The target was the threonine transporter from Bacillota.

Target sequence: MNEIFNSSFETGLRVLLVLSSIQPKAATVDRIAAYDFITIYGRDFGASHINLHGDSNYNFSELASKRASCNEGIKEFVLSGLISIRHSEEGFTYFLNDKGKNYVDSLSSDYATQYLEIAKEVHKKFAESSDEEIVKLINCKAIKDLRRKA

Starting binder sequence: MSLEEEFEKDVEEWTEKYGKKAKTVRELEKARKELNKVINKHLAKGITLEQVGRVFDKLAIKTGNGLFPIMAILTFRKAEQ

Structure prediction before any mutation:
């Protein structure tokens, strides 16, 4: 039997939660993916007392893979009418429209609540940082963690 | 009971056992896998993906939980494929 809801379902939900945490701002795919990555490993980046996905190692290829998954989730929800596009000099940015906001605000699961709380802290920490600075920080952190655990 | 009513009952049971209670990645993954089992069980009985989506829309109104309208949208898009 085919899975009606595969693992991209969770990634798409997390994209919606990231966009909710930054309202009313829009974000590039790079920022969405970076925020999702940092939120999942929130303790490692000083945004939470826990890591939602455990204390596993992470690396550059994991961030690239997450960007691709986030991009697919964004496309799905743009086509579904929950995410809207804002074209700017920086290219495409994405934001949660009113329909998407209403659905996300009515989510009642413990996971969604916990994720959103951490994502808001991530936004507070990195709101004034550029996309490039955030990606650089993730890469630097990953390199330091490999040296420490080696 | 209609196929849709039987499916709705099973989704409500899934929600109480798994959907509301997941707190970790592994519990969320299990909840998703259990939901797929419920859907596949009823697909094998002859329910369509369009009917599955309509049940999720009904549950969205009944419960006010935003997960259901999201699931409905994704189900309807899959039905179009």
């Amino acid at each position: 039997m085919n899975e009606i809801f595969n693992s991209s379902f969770e990634t798409g939900l997390r994209v919606l939660l990231v966009l909710s945490s930054i309202q009313p701002k829009a974000a590039t795919v790079d920022r969405i993916a970076a925020y999702d990555f940092i939120t999942i490993y929130g303790r490692d980046f000083g945004a939470s007392h826990i890591n939602l996905h455990g204390d596993s190692n992470y690396n550059f290829s994991e961030l690239a893979s997450k960007r691709a998954s986030c991009n697919e989730g964004i496309k799905e929800f743009v086509l579904s009418g929950l995410i809207s596009i804002r074209h700017s000099e920086e290219g495409f940015t994405y934001f949660l429209n009113d329909k998407g906001k209403n659905y996300v605000d009515s989510l009642s699961s413990d996971y969604a609540t916990q994720y959103l709380e951490i994502a808001k802290e991530v936004h507070k920490k990195f709101a004034e940082s550029s996309d490039e600075e955030i990606v650089k920080l993730i890469n630097c952190k990953a390199i330091k963690d490999l040296r420490r655990k080696a | 009971m209609s196929l849709e009513e039987e499916f709705e009952k099973d989704v409500e049971e899934w929600t109480e056992k798994y959907g509301k209670k997941a707190k970790t990645v592994r519990e969320l993954e299990k909840a998703r896998k259990e939901l797929n089992k419920v859907i596949n069980k009823h697909l094998a009985k002859g329910i369509t993906l369009e009917q599955v989506g309509r049940v999720f829309d009904k549950l969205a109104i009944k419960t006010g939980n935003g997960l259901f309208p999201i699931m409905a949208i994704l189900t309807f898009r899959k039905a179009e494929q």

All structures and changes in binding described here were predicted by computation, and none was measured.

## Design 1: Asn40Gln

Asn40, in the binder's second helix, only grazed the target's Asn2. With the mutation Asn40Gln, the design scored about level with the starting sequence, which remained the working design. The longer glutamine came within reach of the target's Ile4 as well as Asn2, but both contacts were faint, probably too faint to matter.

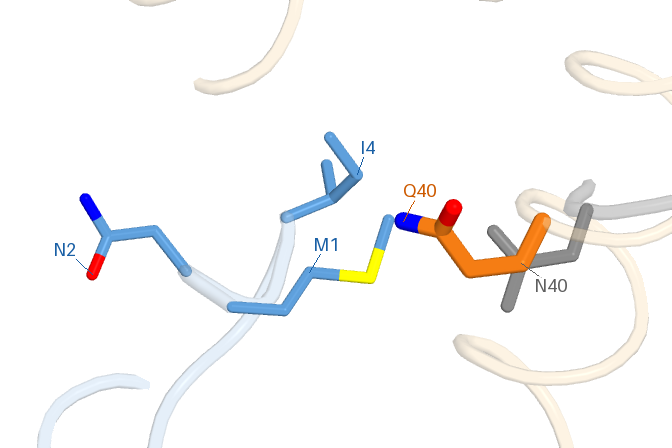
Asn40Gln beside the target's Met1, Asn2 and Ile4, with the old side chain in gray, the new one in orange and target residues in blue. Each close-up shows one of several predicted models, with close polar atoms joined by dashes; the text follows the consensus of the predictions, so the two can differ.

## Design 2: Asn36Trp

One helical turn earlier, the binder's Asn36 lay against the target's Glu3 and Phe5 and made hydrogen bonds to the backbone of its Ile4 and Phe5. Asn36Trp was predicted to bind far more weakly and was dropped. No reliable structure of the complex emerged. Tryptophan cannot reproduce the hydrogen bonding of a small amide, and its double ring may not have fitted so close to the target's backbone.

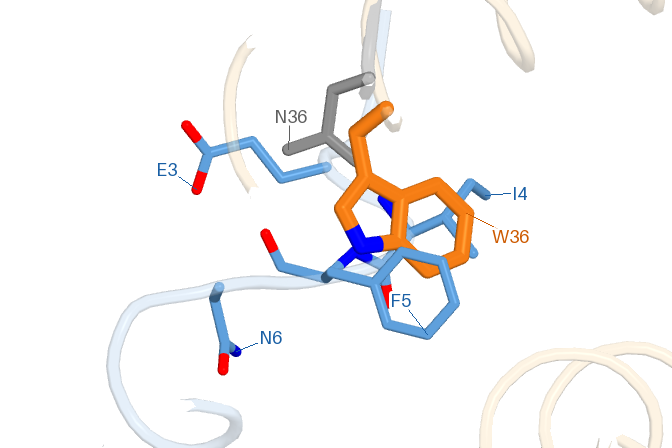
Asn36Trp laid onto the working design's pose, with the target's Glu3, Ile4, Phe5 and Asn6.

## Design 3: Ile70Gly

Ile70Gly removed a side chain in the binder's fourth helix that sat among the target's Leu13, Phe77 and Tyr103. The design scored far below the working design, and its placement on the target was uncertain. Glycine probably left a gap in this hydrophobic patch, and its flexibility may also have loosened the helix.

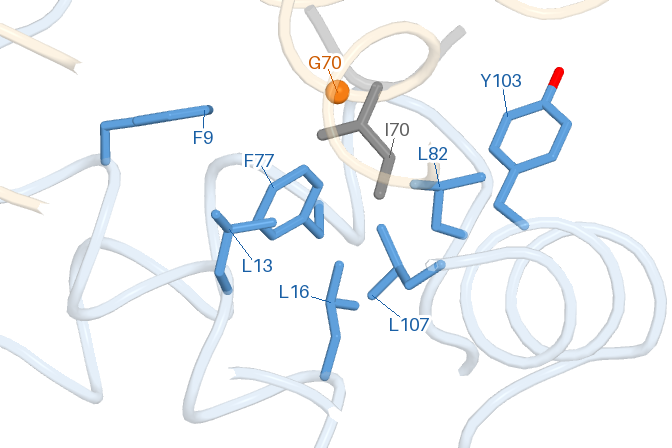
Ile70Gly superimposed on the working design's pose, among target residues including Leu13, Phe77 and Tyr103.

## Design 4: Met71Tyr

The neighbouring binder residue, Met71, rested on the target's Phe5 and Phe9. Predicted binding was much weaker with Met71Tyr, and the mutation was not kept. Its contacts could not be assigned with confidence. Methionine can bend to fit against aromatic rings, whereas tyrosine may have been too broad and rigid, or its hydroxyl too polar, for this spot.

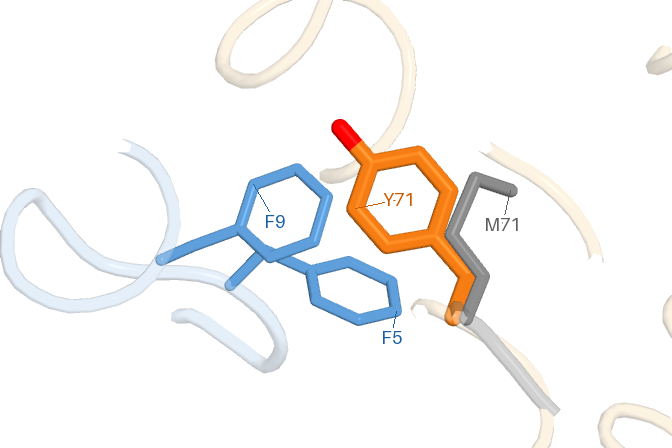
Met71Tyr overlaid on the working design's pose, next to the target's Phe5 and Phe9.

## Design 5: Leu28Phe

Leu28, early in the binder's second helix, touched the target's Glu10 and Tyr111. The Leu28Phe design was predicted to bind more tightly and became the working design. Phenylalanine kept both contacts and also reached the target's Phe9 and Leu13, so the larger ring probably covered hydrophobic surface that leucine had left open. Nearby, the binder's Thr24 met the target's Gly54, its Arg26 formed a salt bridge with the target's Asp55, and its Glu29 settled against the target's Glu10. These indirect gains may have contributed too.

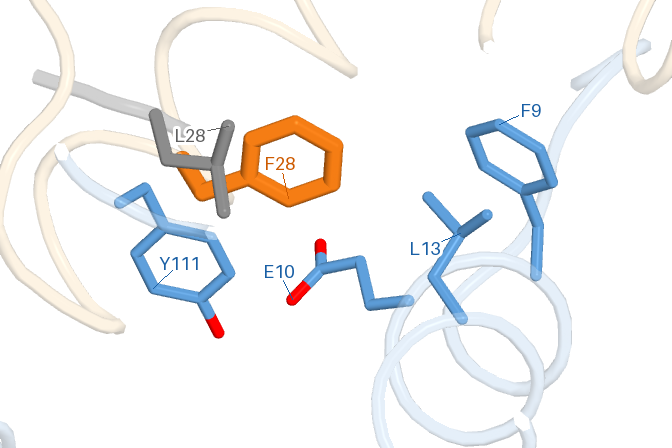
Leu28Phe with the target's Phe9, Glu10, Leu13 and Tyr111.

## Design 6: Ile70Val

Ile70Val put another branched hydrophobic residue at the binder position facing the target's Leu13, Phe77 and Tyr103. By the score, it was far inferior to the working design, which now carried Phe28, and it gave no dependable bound structure. Valine is just one carbon smaller than isoleucine. Together with the glycine result, this suggested that the patch needed the full reach of the isoleucine side chain.

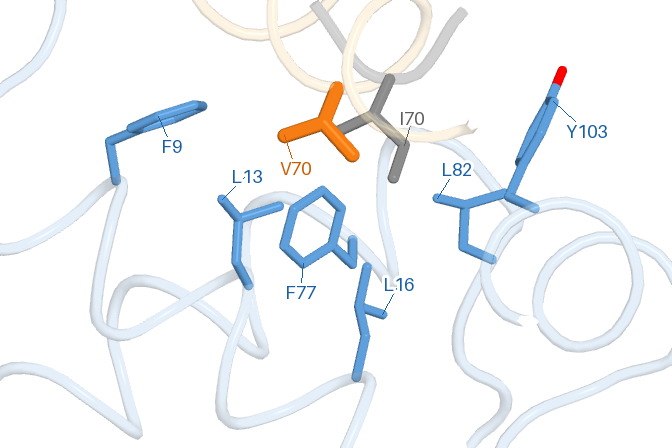
Ile70Val amid the target's Phe9, Leu13, Leu16, Phe77, Leu82 and Tyr103.

## Design 7: Arg77Phe

Near the end of the binder's fourth helix, Arg77 formed a salt bridge with the target's Glu76 and lay along its Leu79 and Ser80. Arg77Phe scored below the working design and was set aside. The ring still touched Leu79 and Ser80 but had no charge to offer Glu76, which was the likely cost. The binder's Thr24 and Val25 also lost contacts, while its Arg32, Ile70 and Ile73 gained some, so the effect may not have been purely local.

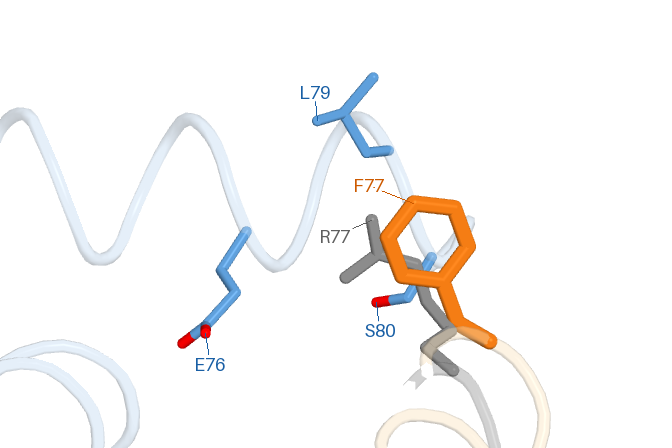
The binder mutation Arg77Phe beside the target's Glu76, Leu79 and Ser80.

## Design 8: Met71Gln

Met71Gln exchanged the binder's methionine against the target's Phe5 and Phe9 for a side chain of similar length. This design was predicted to bind much more weakly and could not be placed reliably on the target. Since glutamine is also flexible, shape was an unlikely explanation. More plausibly, its amide was costly to bury beside two rings that offered no good hydrogen-bonding partner.

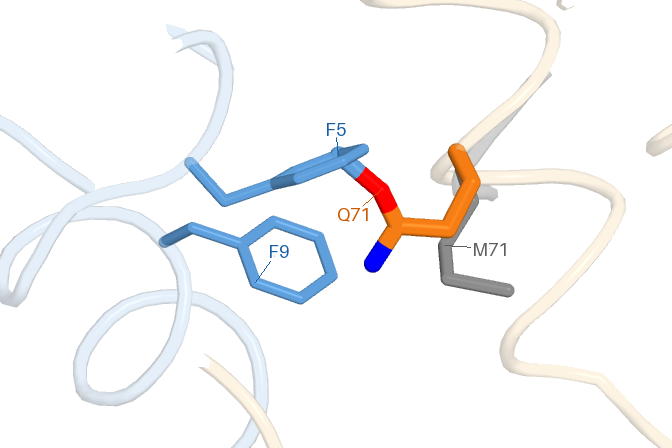
Met71Gln with the target's Phe5 and Phe9.

## Design 9: Ile73Lys

The binder's Ile73, also in the fourth helix, contacted the target's Ser80 and Tyr103. Ile73Lys left predicted binding about the same and was not adopted. Lysine preserved those contacts and extended to the target's Leu82 and Lys99, bringing two positive charges close together. Elsewhere, the binder's Val25 gained a contact, its Thr24 lost one and its Asn65 lost a hydrogen bond. The hydrocarbon stem of lysine apparently stood in for isoleucine, and the other changes may have cancelled.

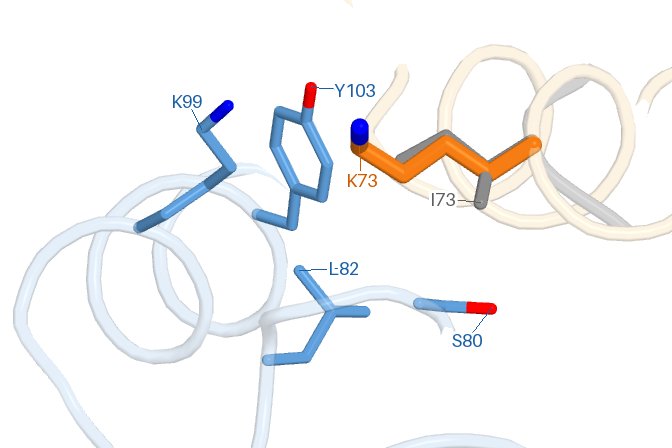
Ile73Lys near the target's Ser80, Leu82, Lys99 and Tyr103.

## Design 10: Asn65Asp

In the loop leading into the binder's fourth helix, Asn65 made a hydrogen bond to the target's Ser108. Asn65Asp was superior by the score and joined Phe28 in the working design. Aspartate bonded to the same serine, and the only added contact was a distant one between the binder's Arg26 and the target's Asp55, so the contacts did not readily explain the gain. A charged carboxylate may have accepted a stronger hydrogen bond, or steadied the start of the helix, where negative charge is generally favorable.

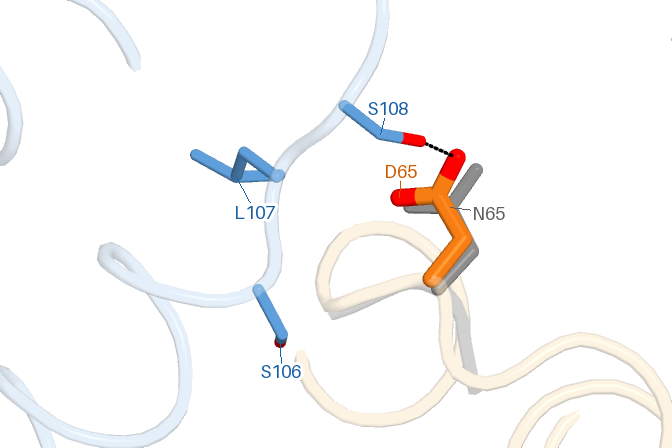
Asn65Asp alongside the target's Ser106, Leu107 and Ser108.

## Design 11: Gly66Gln

Gly66 began the binder's fourth helix, and its backbone was hydrogen-bonded to both the backbone and the side chain of the target's Ser106. Gly66Gln scored far below the new working design and yielded no trustworthy complex. Having no side chain lets glycine bring two backbones very close, and glutamine probably obstructed that approach.

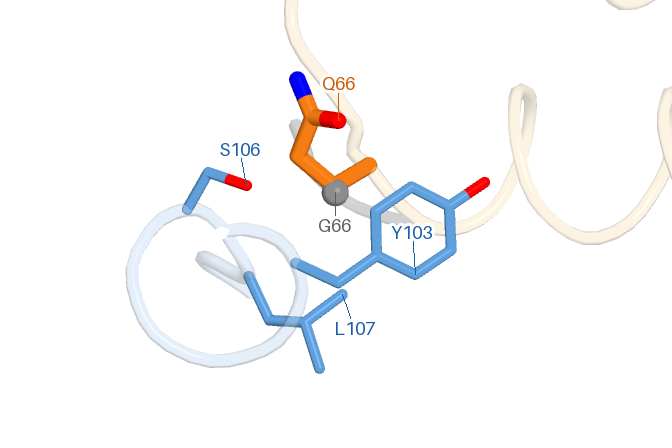
Gly66Gln with the target's Tyr103, Ser106 and Leu107.

## Design 12: Thr75Ile

Thr75, in the binder's fourth helix, made only glancing contact with the target's Ile4 and Phe5. Predicted binding was essentially unchanged by Thr75Ile, so threonine stayed. Isoleucine rested more fully on Phe5, but the binder's Leu49 lost touch with the target's Ile4. One hydrophobic contact seemed to have been traded for another.

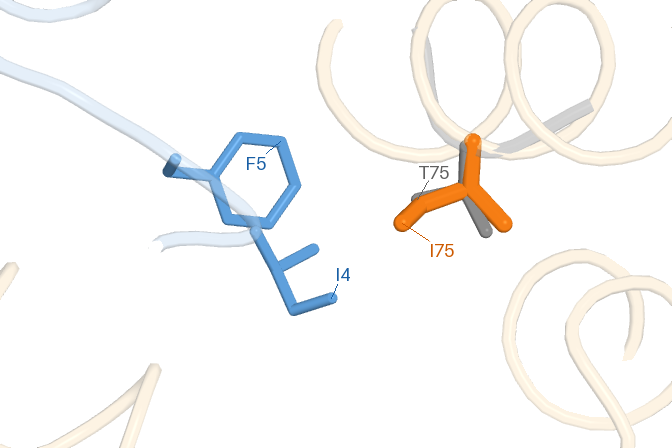
Thr75Ile next to the target's Ile4 and Phe5.

## Design 13: Leu74Arg

Leu74Arg introduced a charge where the binder's leucine touched the target's Phe5, Phe9, Glu76 and Phe77. It scored on a par with the working design and was not carried forward. Arginine remained against Phe5 and Phe9, formed a salt bridge with Glu76, and made hydrogen bonds to the target's Asn6 and Ile4 backbone. Contact with the target's Phe77 disappeared, and the binder's Phe28, Glu29 and Lys78 lost contacts while its Ile70 gained one. The new polar bonds may have roughly repaid the lost packing.

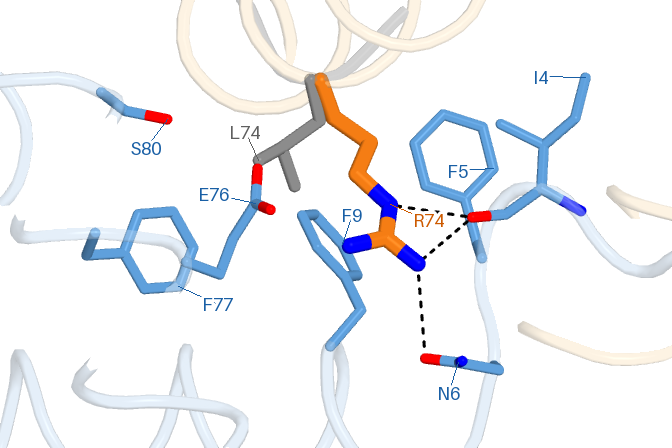
Leu74Arg among target residues including Ile4, Phe5, Asn6, Phe9, Glu76 and Phe77.

## Design 14: Met71Leu

Met71Leu placed a branched side chain where the binder's methionine met the target's Phe5 and Phe9. The design was predicted to bind about as tightly as the working design, which kept methionine. Leucine held on to both rings, although the binder's Val25 and Arg26 lost some contacts around the target's His53 and Gly54. Compared with tyrosine and glutamine, this result pointed to a preference for a nonpolar side chain of moderate size.

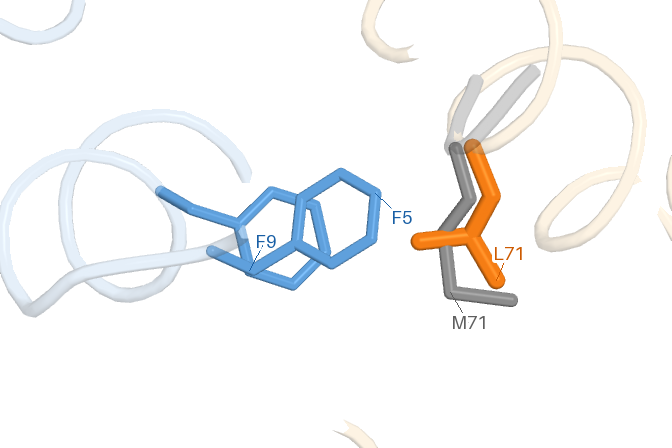
Met71Leu against the target's Phe5 and Phe9.

## Design 15: Phe28Leu

The binder's Phe28 touched the target's Phe9, Glu10, Leu13 and Tyr111, and Phe28Leu restored the starting residue with Asp65 now present. Predicted binding was weaker, so phenylalanine was retained. Leucine reached only Glu10 and Tyr111, and the binder's Arg26 and Glu29 lost contacts while its Arg32 gained some. This mirrored Design 5 and supported the inference that reaching Phe9 and Leu13 was valuable with either residue at binder position 65.

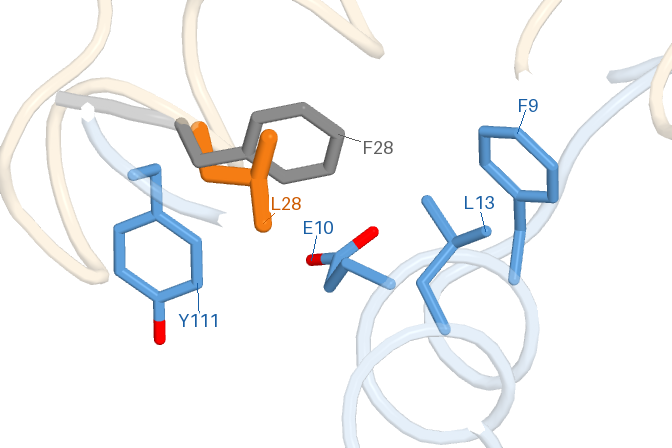
Phe28Leu with the target's Phe9, Glu10, Leu13 and Tyr111.

## Design 16: Ile39Val

Ile39, in the binder's second helix, lay against the target's Ile4 and Phe5. Ile39Val made no clear difference to the score, and the working design stood. Valine kept Ile4 but fell short of Phe5. The same substitution had been very costly at binder position 70, and it may have been tolerated here because several other binder residues still surrounded Phe5.

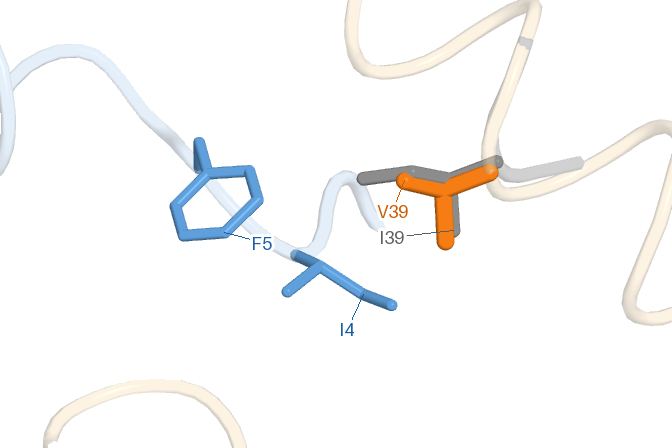
Ile39Val beside the target's Ile4 and Phe5.

## Design 17: Glu29Arg

Glu29, in the binder's second helix, sat against the target's Glu10, placing two negative charges close together. The charge reversal Glu29Arg was inferior by the score and was discarded. Arginine formed a salt bridge with Glu10 but also approached the target's positive Arg14, and the binder's Thr24 and Val25 lost packing against the target's Leu52, Gly54 and Ile40. The new repulsion and those losses may have outweighed the salt bridge, a reason to check every charge around a site.

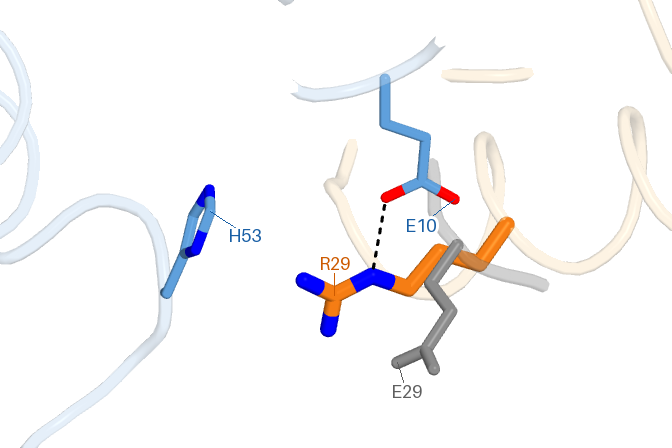
Glu29Arg with the target's Glu10 and His53.

## Design 18: Phe56Leu

From the binder's third helix, Phe56 reached the target's Phe5. Phe56Leu scored about the same as the working design and was not taken up. Leucine only brushed Phe5, and the binder's Thr24 and Arg26 lost contacts around the target's His53 and Gly54. As with Ile39Val, the remaining neighbours of Phe5 were perhaps enough.

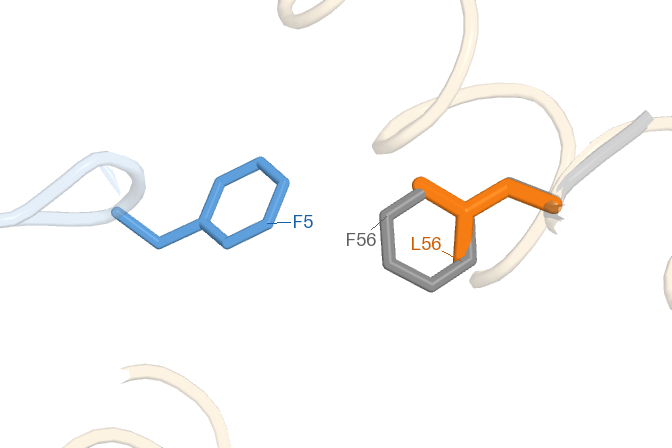
Phe56Leu near the target's Phe5.

## Design 19: Lys23Arg

Lys23, in the loop before the binder's second helix, touched the target's Asp110, and its backbone made a hydrogen bond to the target's Gln114. With Lys23Arg, predicted binding was neither clearly stronger nor weaker, and lysine remained. Arginine added a salt bridge to Asp110 and a side-chain hydrogen bond to Gln114, while the binder's Arg26 lost its packing against the target's Asp55. Polar bonds must compete with water, which may explain why the additions brought so little.

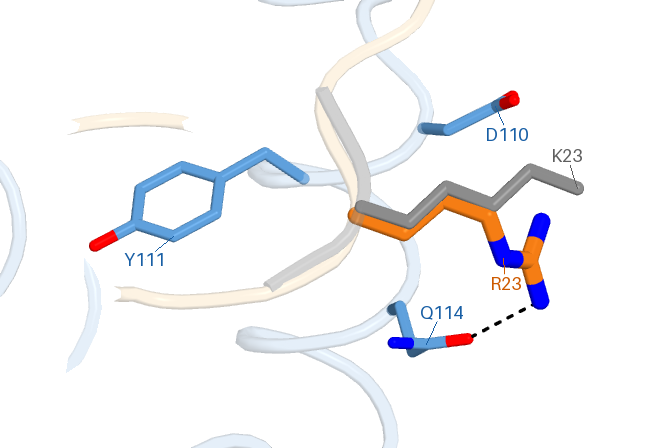
Lys23Arg alongside the target's Asp110, Tyr111 and Gln114.

## The final design

The best design in the series carried Leu28Phe and Asn65Asp. It scored far above the starting sequence, and its interface was predicted with confidence.

Final binder sequence: MSLEEEFEKDVEEWTEKYGKKAKTVREFEKARKELNKVINKHLAKGITLEQVGRVFDKLAIKTGDGLFPIMAILTFRKAEQ

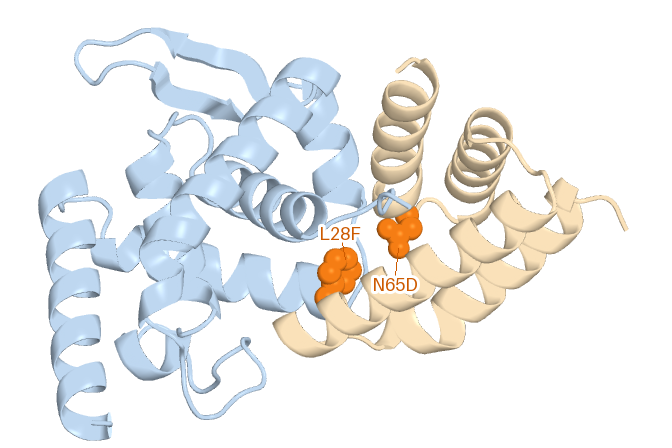
The whole final complex, with the target in pale blue, the binder in pale orange and the side chains from Leu28Phe and Asn65Asp as orange spheres.

## What this target wants from a binder

The predictions favored closely fitted hydrophobic side chains over the target's Phe5, Phe9, Leu13, Phe77 and Tyr103. On the binder, that meant phenylalanine over leucine at position 28, isoleucine at 70, and a medium-sized nonpolar residue, methionine or leucine, at 71. Around this core, they favored asparagine at 36 against the target's backbone, aspartate at 65 facing the target's Ser108, glycine at 66 against its Ser106, and arginine at 77 paired with its Glu76.

The changes most strongly disfavored were shrinking binder residue 70, putting tyrosine or glutamine at 71, and adding bulk with tryptophan at 36 or glutamine at 66. Phenylalanine at 77 and arginine at 29, near the target's Arg14, carried smaller but clear predicted costs. Binder positions 23, 39, 40, 56, 73, 74 and 75 each tolerated the one mutation tried without benefiting from it. None of the arginines introduced improved predicted binding, even though each formed a new salt bridge.